The target is the heat shock protein HspQ from Gammaproteobacteria.

Target sequence: MTDTIKARFGIGEIVQHNLFGYRGVIVDADAGFQGDEGWYNKNAPGNPSKSQPWYHLLVHGSVHHAYAAEINLVKDDTSDPVEHPELDYFFDTFIDGMYHRRRYSN

Starting antibody Fv, with heavy (HC) and light (LC) chains each numbered sequentially: VH: QVQLQESGAGLVKPSETLSLTCGVAGGSIRFAFHSWIRQPPGKGLEWIGEISVIRGARYNPSLKSRVTISVDTSKSQFSLKLSSVTAADTAVYYCARTDVLQFGPPMDDYWGQGTLVTVSS VL: DIQMTQSPSILSASVGDRVTITCRASQSISNYLAWYQQKPGKAPTLVIYDATKLASGVPSRFSGTESGTEFTLTISSLQPDDFATYYCQQYYSPPYTFGQGTKLEIK

Modelled complex:
Amino acid sequence: MTDTIKARFGIGEIVQHNLFGYRGVIVDADAGFQGDEGWYNKNAPGNPSKSQPWYHLLVHGSVHHAYAAEINLVKDDTSDPVEHPELDYFFDTFIDGMYHRRRYSN
Amino acid sequence: QVQLQESGAGLVKPSETLSLTCGVAGGSIRFAFHSWIRQPPGKGLEWIGEISVIRGARYNPSLKSRVTISVDTSKSQFSLKLSSVTAADTAVYYCARTDVLQFGPPMDDYWGQGTLVTVSS
Amino acid sequence: DIQMTQSPSILSASVGDRVTITCRASQSISNYLAWYQQKPGKAPTLVIYDATKLASGVPSRFSGTESGTEFTLTISSLQPDDFATYYCQQYYSPPYTFGQGTKLEIK
Repeated sequence: MTDTIKARFGIGEIVQHNLFGYRGVIVDADAGFQGDEGWYNKNAPGNPSKSQPWYHLLVHGSVHHAYAAEINLVKDDTSDPVEHPELDYFFDTFIDGMYHRRRYSN
Repeated sequence: QVQLQESGAGLVKPSETLSLTCGVAGGSIRFAFHSWIRQPPGKGLEWIGEISVIRGARYNPSLKSRVTISVDTSKSQFSLKLSSVTAADTAVYYCARTDVLQFGPPMDDYWGQGTLVTVSS
Repeated sequence: DIQMTQSPSILSASVGDRVTITCRASQSISNYLAWYQQKPGKAPTLVIYDATKLASGVPSRFSGTESGTEFTLTISSLQPDDFATYYCQQYYSPPYTFGQGTKLEIK
């Protein structure tokens, strides 16, 4: 690949998992898979490429996090907010269907 | 297979700092929630706190003034420090890990074997 | 802090029995409840997560239920390996408190 692979999604965007149907908000992104081989073999059905972006998500309606390949995610067109108990740790505003972090002043 | 191993001094004097390290083998330390739990002999379990590389640490409020949990990604370790210990801090200390999951498969977690720390003069 | 109250504290039973252990939360915790098994001298092991889901490798004789703030762990036919102490733990809100434990003993 001669070009840098561009992530389709950014931190604060709401996405839907196209296989399992859950919604989540992105809290971190990796340019490629950062887990270990054991996790991948156990938890990544369909063997999505390790050479694409992978995202850390707060899963809507749960306490859980998820780690998902870009190919398994689509934009959540509802723009509805996400419910997660850790949401305020990562973000402080929700504007135009997207979550934003305001840097805390010391 | 992910494996956890507690290490540190088994005997600590009152008023000093209890210090333990948990080594993580067979899994990425970035890729999980890591926690400390303790159990006084013959008693129940008490959650001390947890840490993740992404979110940082959270502590049991009853211990927050005396506890620090930290992670060293280069050594694949996380640690516990508990200051100003008393006999009430005598317990088996466990480190534990819960992986970040892609939603769907059955979940599991991992515990170290535990290490007894005795607070005594 | 969310209080987790288990009952009974001690349960005597025989191999083959059906047993139920109850855990009550002092407030709503949704389904964010785990059950752990602990044998003497060993670390706890996860049995049930999210109130009703079996952890990896756990036999199907174990099951969990939820109703409001009441949660149960049921073992449909006790095996010798099942005699242990069982703890519930909520992970809805820190501190992630455990119940006081239920010791399951051979009758």

All structures and effects on binding described here come from a prediction model, not from experiments.

The first mutant carries HC G104R and LC D50N. In the starting design, which serves as the template, HC Gly104 grazes target Phe20 and LC Asp50 hydrogen-bonds to target His64. The mutant ranks far lower and cannot be placed reliably on HspQ. Arginine may crowd a loop that needs glycine's flexibility, though either edit could be responsible.

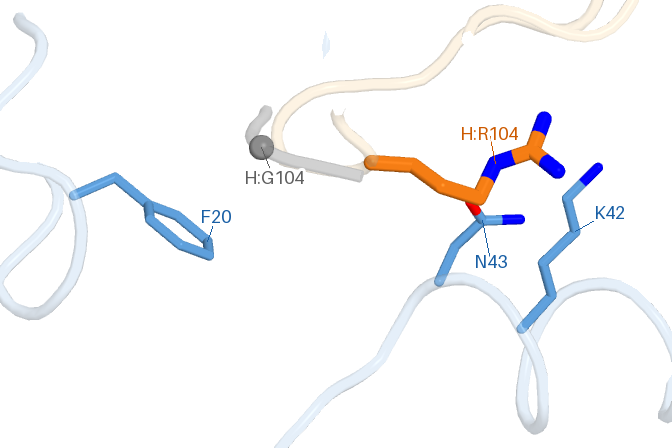
HC G104R laid onto the template's pose near target Phe20, Lys42 and Asn43, with the old side chain gray, the new one orange and target residues blue. Dashes in these pictures mark polar contacts in a single prediction; the description keeps to bonds found in a majority of the models.

HC R30K and HC F33L both alter CDR-H1, where Arg30 forms salt bridges with target Asp28 and Asp30, and Phe33 rests against target His65. Predicted binding is much worse, and the pose is uncertain. Although charge and hydrophobicity are conserved, lysine may span two carboxylates poorly, or leucine may be an inadequate substitute for the flat ring.

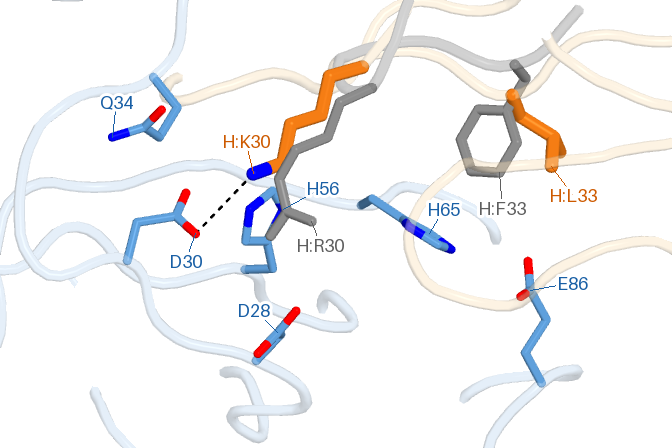
HC R30K and F33L near target Asp28, Asp30 and His65.

Next, HC R55N is paired with LC Y32L. HC Arg55 in CDR-H2 forms a salt bridge with target Glu86 and contacts Tyr89, while LC Tyr32 in CDR-L1 meets target Gly61, Ser62 and Val63. This mutant scores far below the template, with no dependable pose. Both replacements are shorter and may fail to reach these partners.

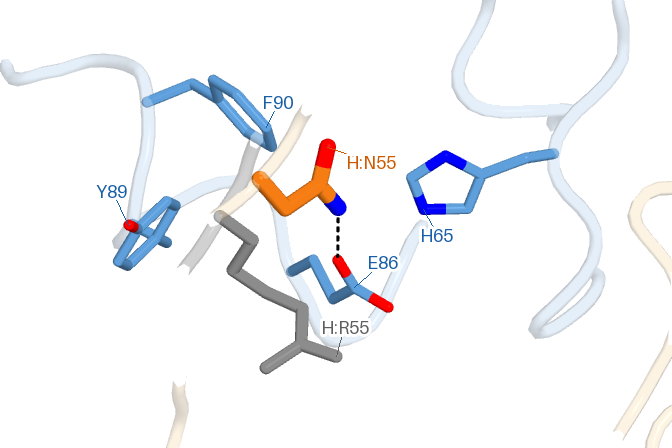
HC R55N near target Glu86, Tyr89 and Phe90.

HC I54M changes a residue lying against target His56 and Phe90, and HC D108P one that brushes target Lys42. Together they rank lower than the template. The new contacts are unresolved, but methionine may fit less snugly, or proline may distort the base of CDR-H3.

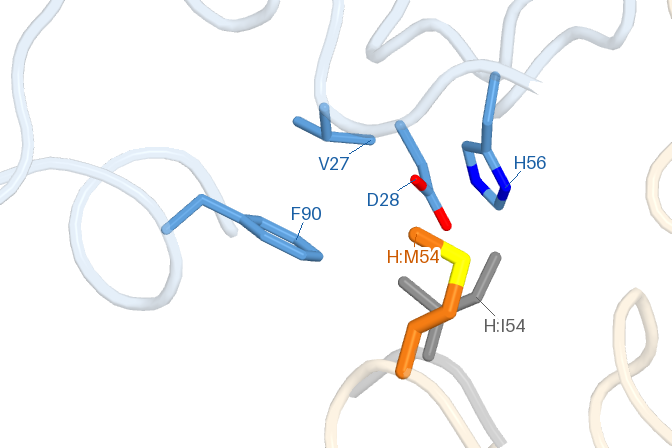
HC I54M near target Asp28, His56 and Phe90.

HC G56I and HC F103E replace a glycine at the edge of target Tyr89 and a ring packed against target Tyr22. The mutant is predicted to bind much worse and finds no clear orientation. A carboxylate probably suits this aromatic surface poorly, although isoleucine could also strain CDR-H2.

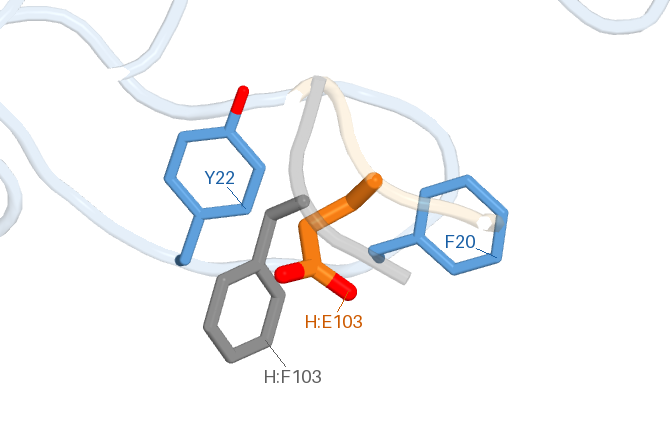
HC F103E near target Phe20 and Tyr22.

HC P106D, at a position without stable target contact, accompanies LC D50Y, at the hydrogen-bond partner of target His64. The pair scores below the template. No reliable pose emerges, so a loosened CDR-H3 and an oversized tyrosine both remain possible causes.

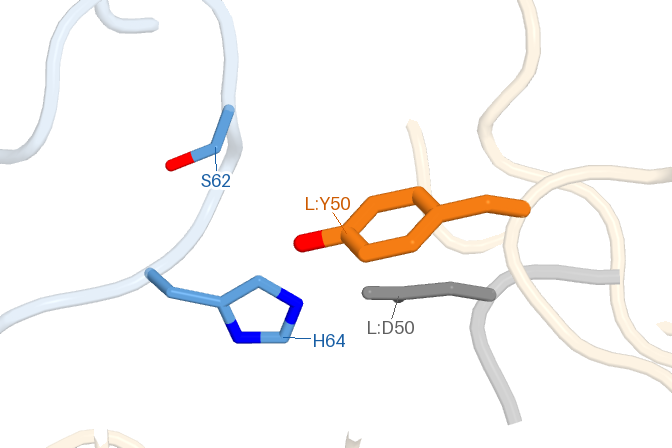
LC D50Y near target Ser62 and His64.

HC L101V shortens a CDR-H3 residue whose backbone hydrogen-bonds to that of target Tyr67. The ranking is essentially unchanged, and the template stays. Valine only skims target His65, Ala66 and Tyr67, suggesting that leucine's extra length contributes little.

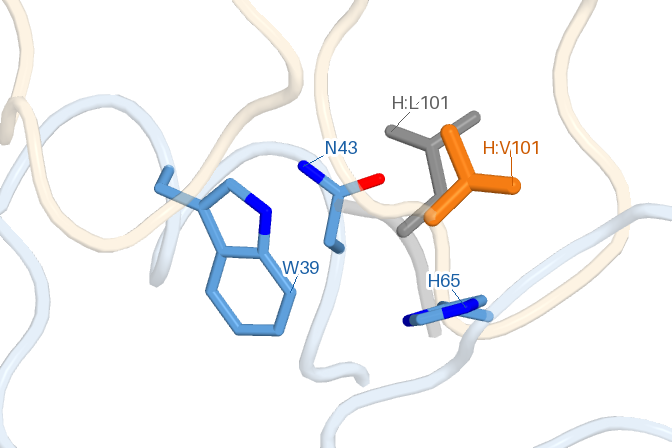
HC L101V near target Trp39, Asn43 and His65.

HC P105F replaces a CDR-H3 proline that leans on target Asn43. This mutant ranks higher and becomes the template. Phenylalanine keeps that contact and also reaches target Phe20, Lys42 and Pro45, probably burying more nonpolar surface. Nearby, HC Arg97 gains a salt bridge with target Asp36, while the hydrogen bonds from HC Leu101 to target Tyr67 and HC Gln102 to target His17 disappear.

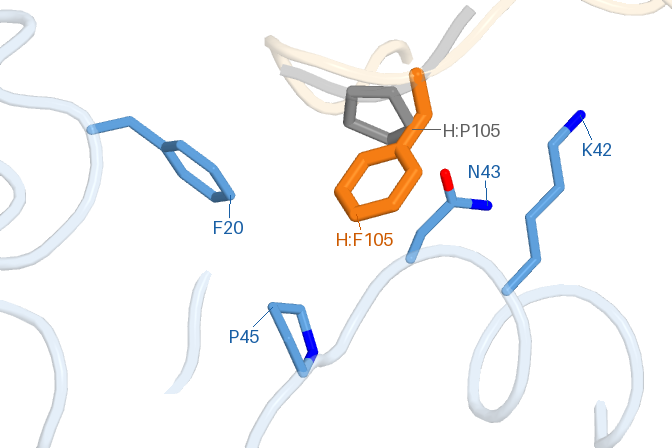
HC P105F near target Phe20, Lys42, Asn43 and Pro45.

HC R55V and HC F103L follow. Here HC Arg55 engages target Glu86, Tyr89 and Phe90, and HC Phe103 touches target Tyr22 and Val59. The mutant is predicted to bind worse than the template. Leucine retains both partners, whereas valine keeps only Phe90, making the loss of arginine the likelier cause.

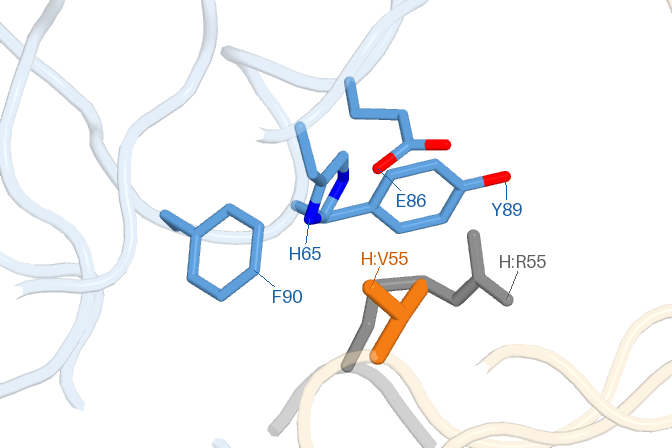
HC R55V near target Glu86, Tyr89 and Phe90.

HC F31G removes a ring lying against target Gly35, Trp39 and Tyr67, while HC L101R replaces a leucine now touching target His64 and the His65 backbone. The combination scores far above the template, and both edits are carried forward. Glycine makes no lasting contact, and arginine stays against His64. HC Ser28 gains a hydrogen bond to target Asp36, and LC Asp50 loses its bond to target His64. Reduced crowding or added positive charge against an acidic target may help, but the two effects are not separated.

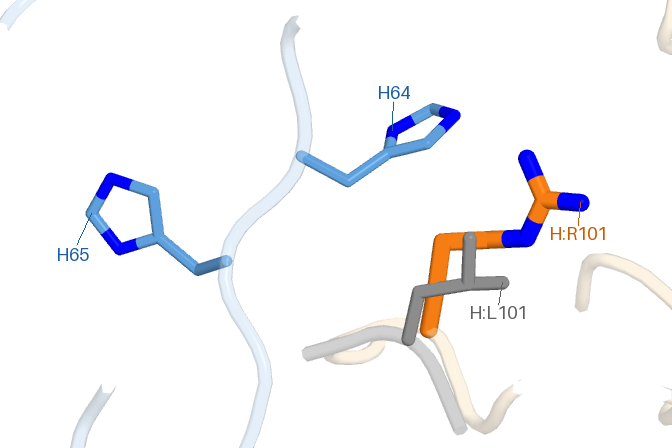
HC L101R near target His64 and His65.

HC Q102D comes with the reversion HC F105P. The glutamine contacts target Phe20 and hydrogen-bonds to the Asn43 backbone; the phenylalanine covers target Phe20, Lys42 and Pro45. The result ranks far lower. Aspartate touches only Asn43, and proline only Lys42 and Asn43, so reduced coverage of Phe20 and Pro45 plausibly contributes.

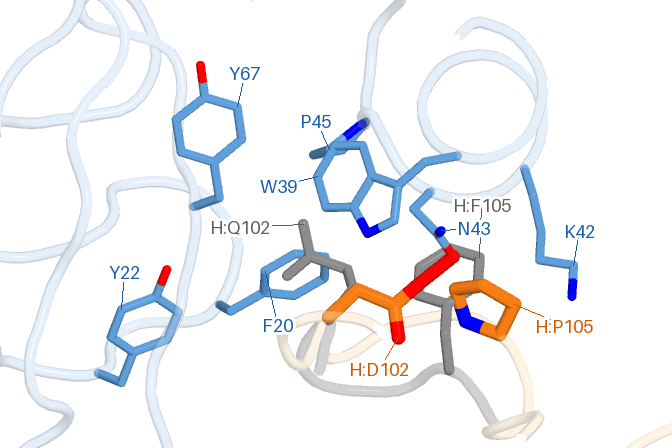
HC Q102D and F105P near target Phe20, Lys42, Asn43 and Pro45.

HC F103P exchanges the ring that now sits against target Phe20 and Tyr22. It scores about level with the template and is not adopted. Proline contacts target Tyr22 and Val59, suggesting that a smaller nonpolar residue suffices here.

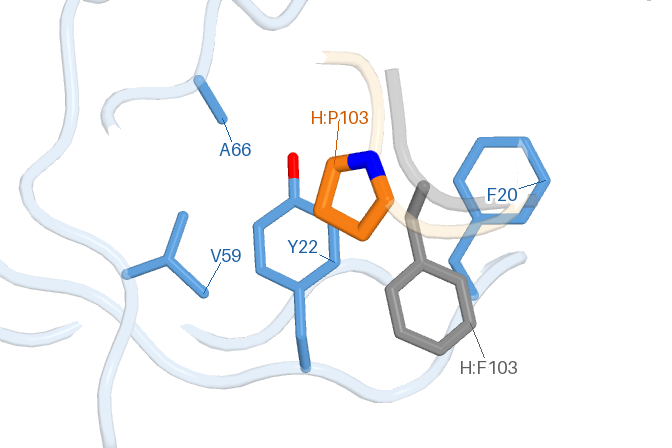
HC F103P near target Phe20, Tyr22 and Val59.

HC R97T edits the CDR-H3 arginine paired with target Asp36. Binding is predicted to be much worse. Threonine makes no stable contact, and the hydrogen bond HC Ser28 had gained to Asp36 also goes. The salt bridge appears to help anchor this target loop.

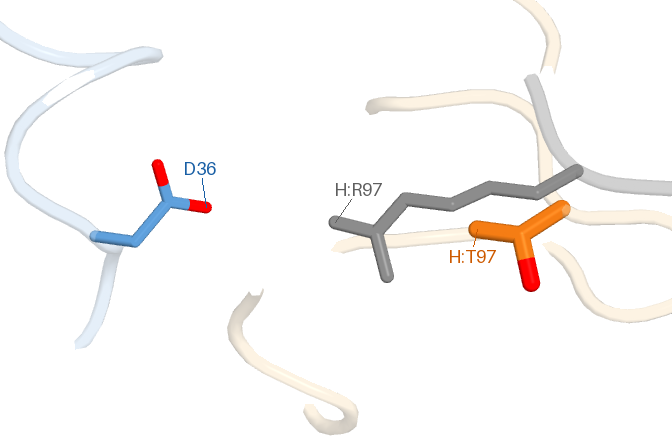
HC R97T near target Asp36.

HC R55V is then made alone, at the arginine contacting target Glu86, Tyr89 and Phe90. It ranks far lower than the template and has no trustworthy pose. In line with the earlier asparagine and valine mutants, the position seems to need arginine's reach and charge.

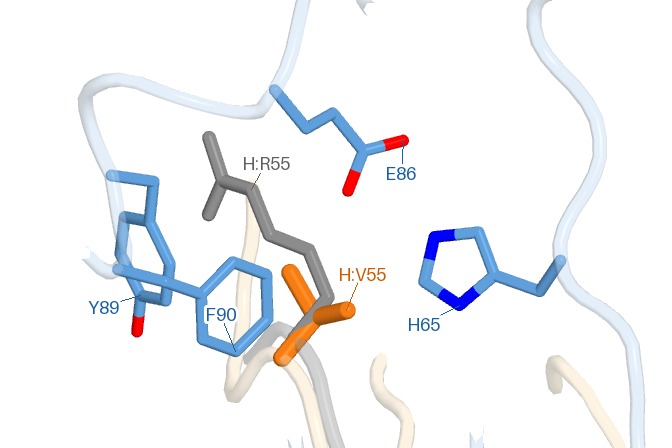
HC R55V near target His65, Glu86, Tyr89 and Phe90.

HC D99Y replaces an aspartate that rests on target Trp39, close to the like charge of target Asp36. The mutant scores far below the template. Tyrosine keeps the Trp39 contact and hydrogen-bonds to Asp36, but HC Val100 loses its backbone bond to Trp39 and HC Gln102 leaves target Phe20. The larger ring may displace its neighbours, outweighing any relief of repulsion.

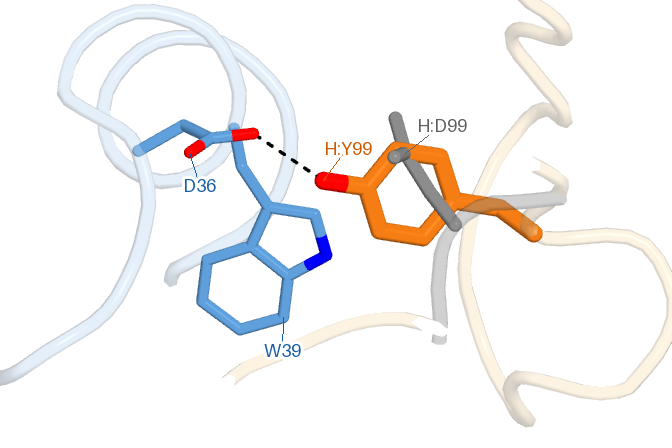
HC D99Y near target Asp36 and Trp39.

HC D108E lengthens an aspartate that now forms a salt bridge with target Lys42. Predicted binding hardly changes, and the template is kept. Glutamate preserves the bridge and adds packing against the lysine, so either acid appears adequate.

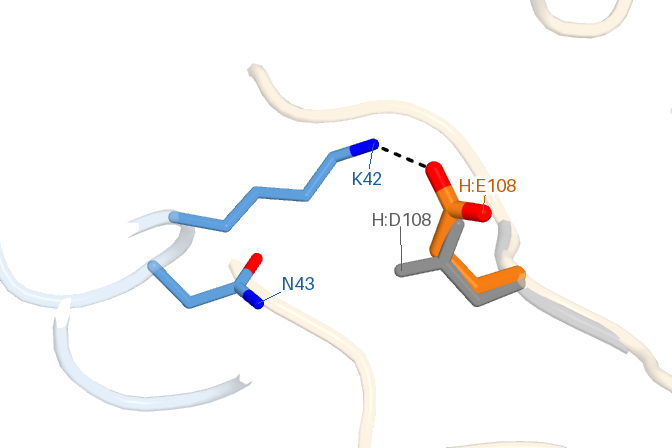
HC D108E near target Lys42 and Asn43.

The best design carries HC F31G, L101R and P105F, ranks far higher than the start, and has a confidently predicted interface.

Final sequence: VH: QVQLQESGAGLVKPSETLSLTCGVAGGSIRGAFHSWIRQPPGKGLEWIGEISVIRGARYNPSLKSRVTISVDTSKSQFSLKLSSVTAADTAVYYCARTDVRQFGFPMDDYWGQGTLVTVSS VL: DIQMTQSPSILSASVGDRVTITCRASQSISNYLAWYQQKPGKAPTLVIYDATKLASGVPSRFSGTESGTEFTLTISSLQPDDFATYYCQQYYSPPYTFGQGTKLEIK

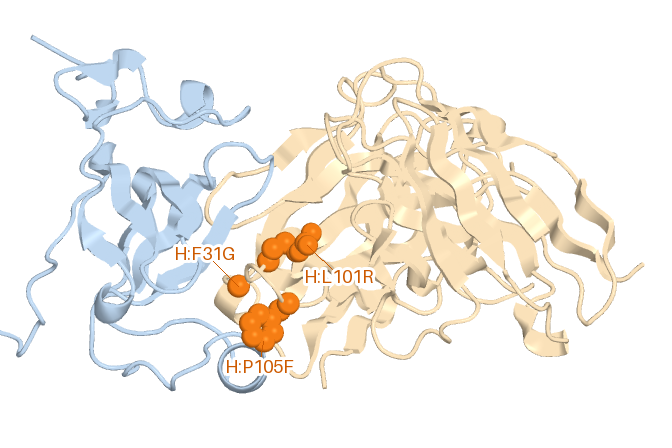
The final complex, with HspQ pale blue, the binder pale orange and the side chains that differ from the start as orange spheres.

The predictions favor an interface carried mainly by the heavy chain, with arginines facing HspQ's acidic residues. Single edits support HC Arg55 at target Glu86 and HC Arg97 at target Asp36 most directly; HC Arg30 at target Asp28 and Asp30 is tested only in a paired edit. They also favor an aromatic ring at HC 105 over target Phe20, Lys42 and Pro45, and glycine at HC 31 together with arginine at HC 101. HC 103 accepts a smaller nonpolar residue against target Tyr22, and HC 108 takes either acid opposite target Lys42.

On weaker evidence from paired edits, the predictions favor retaining HC Phe33, Ile54 and Gln102, the glycines at HC 56 and 104, and LC Tyr32. The clearest changes to avoid are short, neutral replacements for the anchoring arginines and a bulky ring at HC 99, even one that adds a hydrogen bond.